Designing a nanobody against the PhiH1 repressor-like protein

The target, the PhiH1 repressor-like protein of Halobacteria or one domain of it: MKPVDDQILELMRDEGNLTPRAVDDFGVAVSDYAGDRFSVLRRYGLVERISRGLYRLTDDGRAYLDEELDAAELEPVE

The starting binder, a nanobody of 124 residues: QVQLQESGGGLVQAGGSLRLSCAASGRTDSIKWTGWFRQAPGKEREFVAAVNVIYGWTYYADSVKGRFTISRDNAKNTVFLQMNSLKPEDTAVYYCAGLNRGIYDLGPSEFDYWGKGTQVTVSS

Predicted structure:
């Protein structure tokens, strides 16, 4: 997990489902980097892909942001 | 175009404090991140700190964490760098920089807009 991962998750909580391009347009992370981070966040179960390039925040992702989950305790789902 | 103007530099004794300001003018609504870089004589320009101007997220170089604080006043299009516990190693020209897109790394080549710089000198 990197600091940018928390920023993407916070953005999703505020703005809804996002693409990597939308993350860039909001000024959080460049599109290619955001795509890489979405792949990581999906493997930890914090986001899910609901169509090609479109991601949504999971219940675990919301719990992570509320500090109900520790990043060190996360296990990849794949 | 965006214009960036630094102020607040000067001479200070080690252990002292300075507060730098970066005032933005022009098409400031395109700026997503504002940061500070510094360049000592004979060295490359290095990252110091950055702040997201909408969400307030920050990055700091390891060498300044706990001593420097970056903050913003979006109503005045101004970003501040509070520098505490200054060391002679902090002596440099400090540059304000602006970025109009998402961040990837914190290298100076990513930033689009630059101020002219302000000298900070920390004497022992």
């Amino acid at each position: 997990m990197k600091p940018v991962d928390d920023q993407i998750l916070e953005l999703m909580r505020d703005e809804g489902n996002l693409t990597p391009r939308a993350v860039d347009d909001f000024g959080v992370a460049v599109s290619d980097y955001a795509g890489d981070r979405f792949s990581v966040l999906r493997r930890y179960g914090l986001v899910e892909r609901i169509s090609r390039g479109l991601y949504r925040l999971t219940d675990d992702g919301r719990a992570y942001l509320d500090e109900e989950l520790d990043a060190a305790e996360l296990e990849p789902v794949e | 175009q965006v214009q960036l103007q630094e102020s607040g530099g000067g001479l200070v004794q080690a252990g002292g404090s300075l507060r730098l300001s970066c005032a933005a003018s022009g098409r400031t609504d395109s700026i997503k991140w504002t940061g500070w870089f510094r360049q000592a004589p004979g060295k490359e320009r290095e990252f110091v700190a950055a702040v997201n101007v909408i969400y307030g997220w920050t990055y700091y170089a390891d060498s300044v964490k706990g001593r420097f604080t970056i903050s913003r006043d979006n109503a005045k299009n101004t970003v501040f760098l509070q520098m505490n516990s200054l060391k002679p190693e902090d002596t440099a020209v400090y540059y304000c920089a602006g970025l109009n897109r998402g961040i990837y790394d914190l290298g100076p080549s990513e930033f689009d807009y630059w101020g002219k710089g302000t000298q900070v000198t920390v004497s022992s």

The site combined helical residues of the target, including the acidic E10, D14, D24 and D25 and the hydrophobic L11, F26 and Y33, with a loop running from G27 to V30. All three of the binder's recognition loops, CDR1, CDR2 and CDR3, met this target loop. Numbering is sequential along each chain and follows no antibody scheme.

All structures and binding effects here came from computation, not from measurement. Each design was made from the best one so far, called the template, and compared with it.

1. The mutation I54V shortened a CDR2 isoleucine that had no steady contact with the target. Carrying it, the binder was predicted to attach less firmly, and the template was kept. The variant could not be placed on the target with confidence, so contacts did not explain the loss.

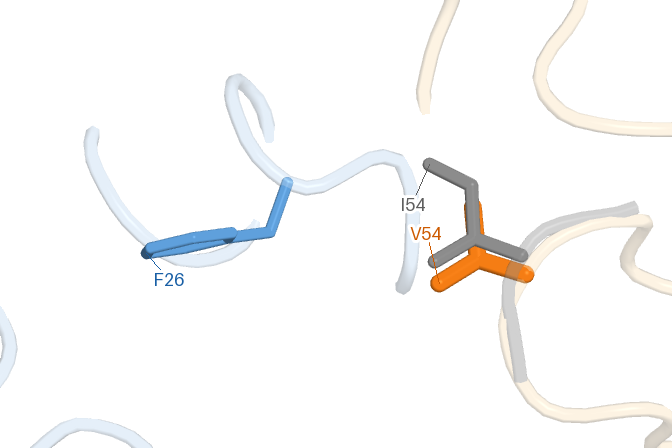
I54V beside target F26, with the old side chain in gray, the new one in orange and the target in blue. Here and below, any dashes link polar atoms that lie close in one sampled model; the text goes by what most predictions agree on, which may be fewer bonds.

2. I103L changed a CDR3 residue whose backbone hydrogen-bonded to the backbones of target V28 and V30. The modelled interaction was weaker than the template's, and I103 stayed. No reliable binding arrangement emerged. Isoleucine branches next to the backbone and favors an extended chain, so it may have supported this pairing better than leucine.

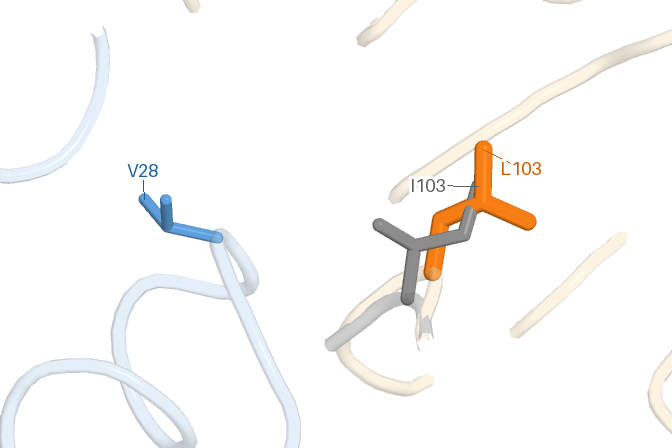
I103L with target V28, the variant laid onto the template's pose.

3. R101S replaced a CDR3 arginine that only grazed target D24 and G27. The variant was predicted to engage the target more strongly and became the template. Serine lightly touched the same residues and target V30. The contacts gave no clear reason, though a long, flexible side chain contributing so little may have been costly to accommodate.

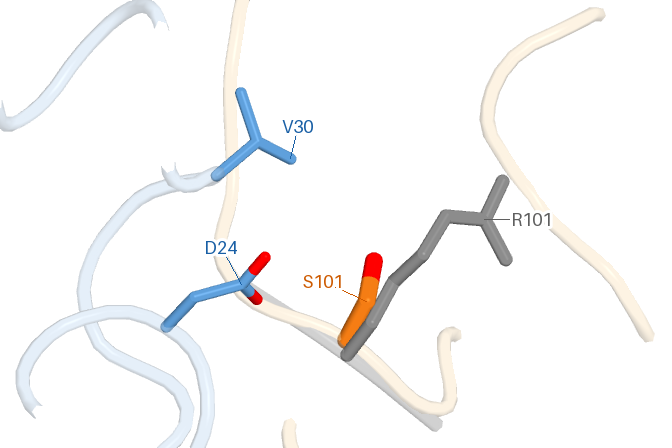
R101S with target D24 and V30.

4. G102S added a side chain to a CDR3 glycine whose backbone hydrogen-bonded to target D24. With it, the binder was expected to attach far less firmly, and glycine was retained. The variant's placement was uncertain. Perhaps there was no room for a side chain, or the loop needed backbone angles that only glycine adopts easily.

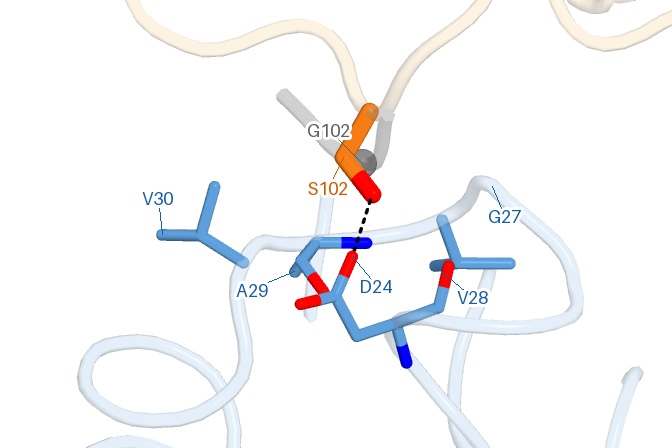
G102S with target D24, G27, V28, A29 and V30.

5. Y55S replaced a CDR2 tyrosine that rested against target L11. The computed interaction was far weaker than that of the template, which stood. No dependable complex was obtained, but a small polar serine probably could not cover the leucine as the aromatic ring had.

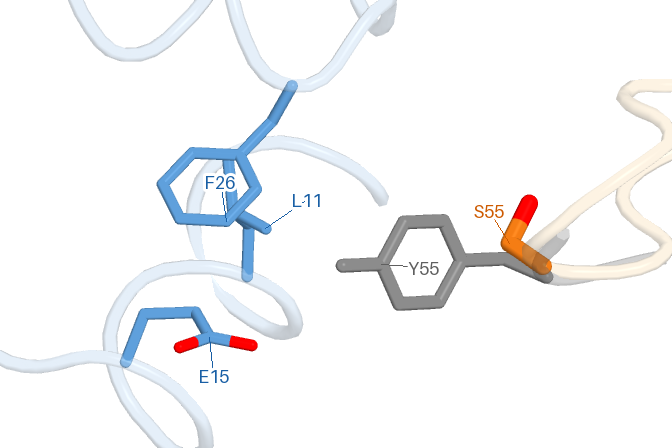
Y55S superimposed on the template's pose, with target L11, E15 and F26.

6. W33T replaced the binder's CDR1 tryptophan, which hydrogen-bonded to the backbone of target G27. This variant was predicted to engage the target far more strongly and became the template. Threonine only brushed G27, but other contacts appeared: binder K32 lay against target D25, binder N52 hydrogen-bonded to the backbone of target F26, and binder I54 packed against that same phenylalanine. Hydrogen bonds from binder W57 to target E10 and from binder I103 to target V28 were lost. Removing the bulky indole apparently let neighboring residues settle closer, which outweighed the lost bonds.

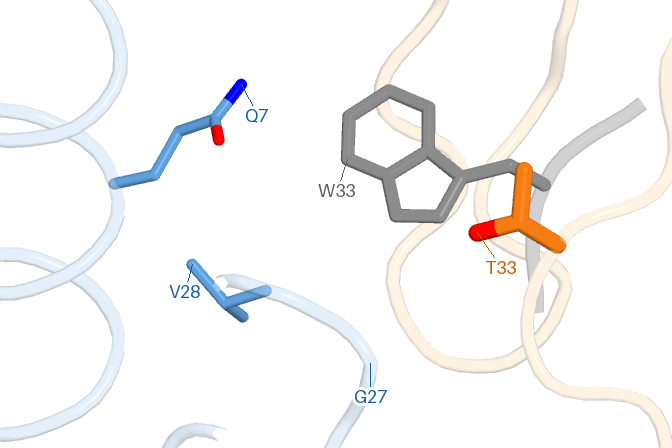
W33T with target Q7, G27 and V28.

7. Y104G removed a CDR3 ring that lay against target V30 and Y33. The binder was predicted to attach far less firmly, so Y104 stayed. Glycine kept only a faint touch on V30, and packing was also lost between binder K32 and target D25 and between binder Y55 and target D14. The ring likely both buried nonpolar surface and steadied the wider interface.

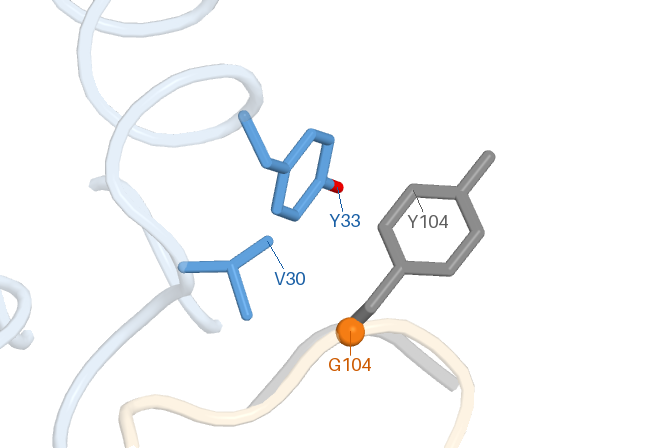
Y104G with target V30 and Y33.

8. S101G removed the binder serine that lightly touched target D24, G27 and V30. The modelled interaction was far weaker than the template's, and serine was kept. No trustworthy arrangement was found. Since the serine's contacts were so slight, added flexibility in CDR3 was a plausible cause.

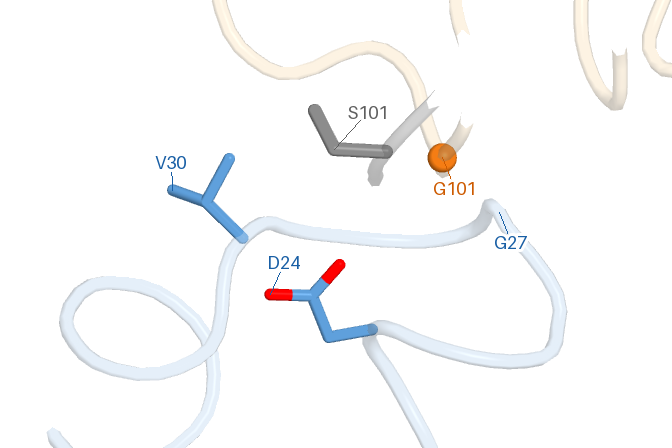
S101G laid onto the template's pose, with target D24, G27 and V30.

9. W57G removed a CDR2 tryptophan that packed against target Q7, E10 and V28. In the prediction, the variant engaged the target far less strongly, and it was set aside. Its position on the target was unresolved. Glycine presumably left bare a patch that needed a broad side chain.

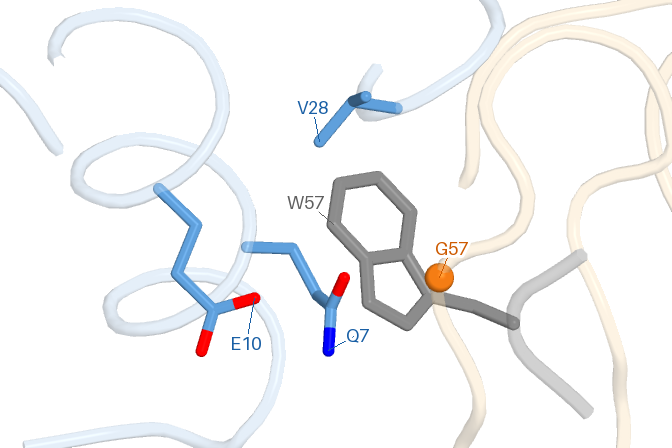
W57G with target Q7, E10 and V28.

10. G102Y put an aromatic ring on the binder glycine, whose backbone now made hydrogen bonds to target D24, including one to its main chain. The binder was expected to attach far less firmly, and the template was unchanged. The variant could not be reliably placed. As with serine, crowding or a strained loop may have been responsible.

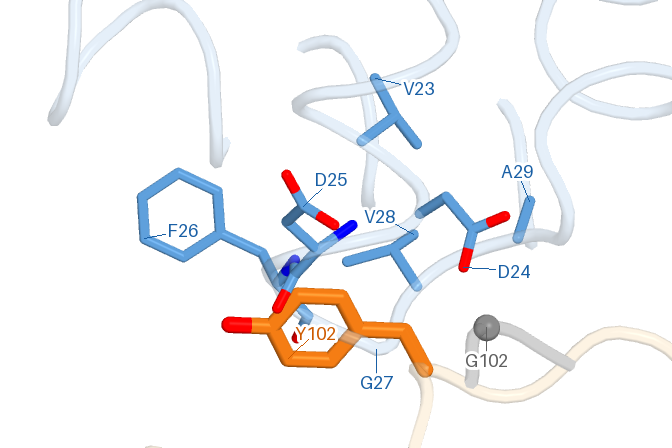
G102Y overlaid on the template's pose, with target V23 through A29.

11. I54L moved the branch point of the binder side chain that now rested on target F26. The computed interaction was weaker than the template's, so isoleucine remained. Leucine still met F26, and binder W57 regained its hydrogen bond to target E10, but binder K32 lost its packing on target D25. Together with the earlier valine result, this suggested that exact shape mattered beyond hydrophobicity.

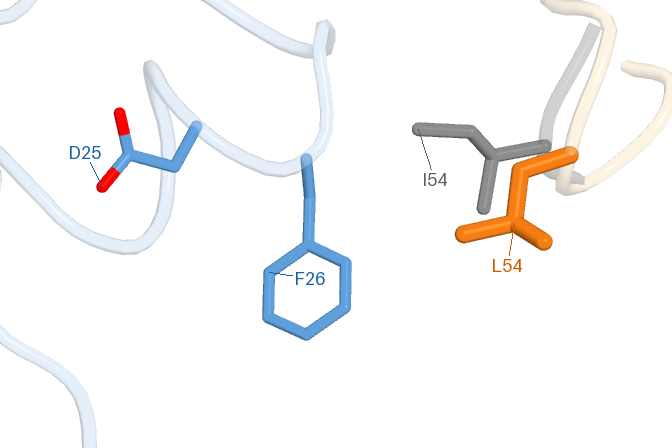
I54L with target D25 and F26.

12. G102R placed a positive side chain where the binder's backbone bonded to the acidic target D24. The variant was predicted to engage the target far less strongly and was dropped. No convincing complex emerged, despite the complementary charge. Small, aromatic and charged replacements had all lost heavily, which pointed to a need for glycine itself.

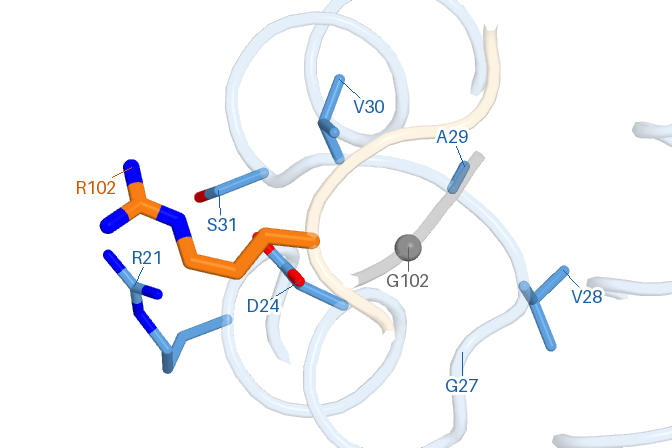
G102R laid onto the template's pose, with target R21, D24 and G27 through S31.

13. N52R replaced a CDR2 asparagine that hydrogen-bonded to the backbone of target F26 and G27. Carrying it, the binder was predicted to attach far less firmly, and N52 stayed. The new binding geometry was uncertain. A short amide suits bonds to a nearby backbone, and arginine was probably too long to reproduce them.

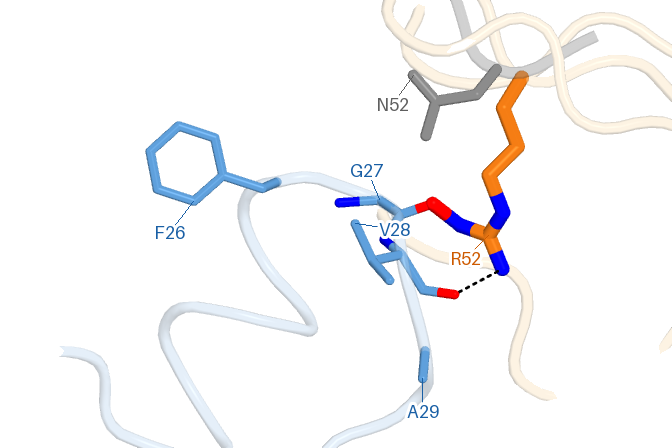
N52R with target F26, G27, V28 and A29.

14. W57F put a smaller ring in place of the binder tryptophan lying on target Q7, E10 and V28. The modelled interaction was stronger, and this design became the template. Phenylalanine kept all three contacts. Binder K32 gained a salt bridge to target D24 and a hydrogen bond to its backbone, while binder G102 lost its bond to that backbone. Given the glycine result, the position seemed to need a ring, with the smaller one perhaps allowing a shift that benefited K32.

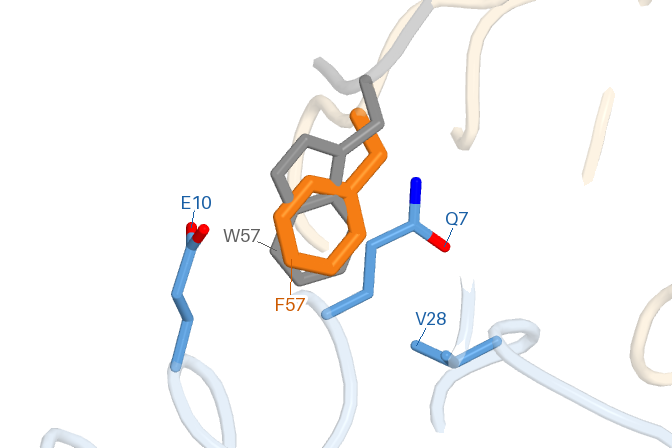
W57F with target Q7, E10 and V28.

15. S101G was made on the new template, where the serine still grazed target D24, G27 and V30. The variant was computed to engage the target far less strongly, and serine again stayed. Glycine brushed D24 and G27, and binder G102 recovered its bond to the D24 backbone. However, binder K32 lost its own bond to that backbone and its salt bridges to target D24 and D25. Serine may therefore have held CDR3 in a shape that supported contacts elsewhere.

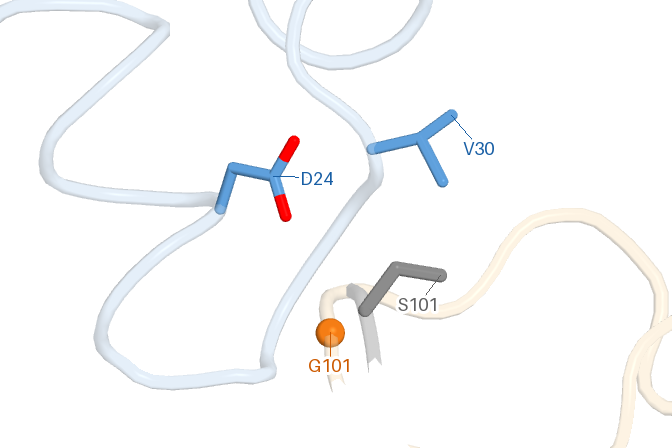
S101G with target D24 and V30.

16. I54P introduced proline at the CDR2 position that packed against target F26. The predicted interaction was far weaker than that of the template, which was kept. Proline still lay against F26, so the contacts did not explain the loss. Its constrained backbone and missing amide hydrogen may have compounded the poorer fit suspected for valine and leucine.

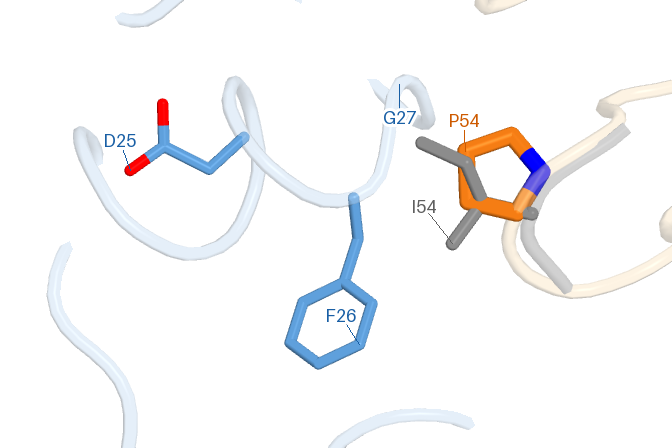
I54P with target D25, F26 and G27.

The best design overall was design 14, carrying W33T, W57F and R101S. It was predicted to bind far more strongly than the starting nanobody, and its interface was modelled with moderate confidence.

Its sequence: QVQLQESGGGLVQAGGSLRLSCAASGRTDSIKTTGWFRQAPGKEREFVAAVNVIYGFTYYADSVKGRFTISRDNAKNTVFLQMNSLKPEDTAVYYCAGLNSGIYDLGPSEFDYWGKGTQVTVSS

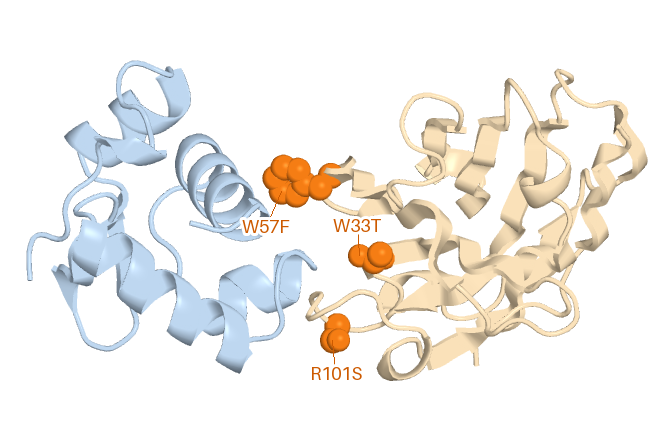
The whole final complex, with the target in pale blue, the binder in pale orange and the side chains changed by W33T, W57F and R101S as orange spheres.

Against this target, the predictions favored close polar contacts along its stretch from D24 to V30. Binder K32 supplied a positive charge for target D24 and D25, and the short amide of binder N52 bonded to the backbone of target F26 and G27. The binder's main chain did the rest, with G102 bonding to target D24 and the β-branched I103 to target V30.

Around these bonds, the predictions favored well-fitted hydrophobic and aromatic side chains: binder I54 on target F26, binder Y55 on target L11 and D14, binder F57 on target Q7, E10 and V28, and binder Y104 on target V30 and Y33. Binder Y59 also packed against and hydrogen-bonded to target Q7, although it, like K32, was never mutated. At binder positions 33 and 101, small polar threonine and serine were preferred to the original bulky residues.

The binder changes to avoid, on these predictions, were adding a side chain at 102, putting glycine at 101 or arginine at 52, stripping the rings from 55, 57 or 104, and exchanging the isoleucines at 54 and 103, even for close relatives.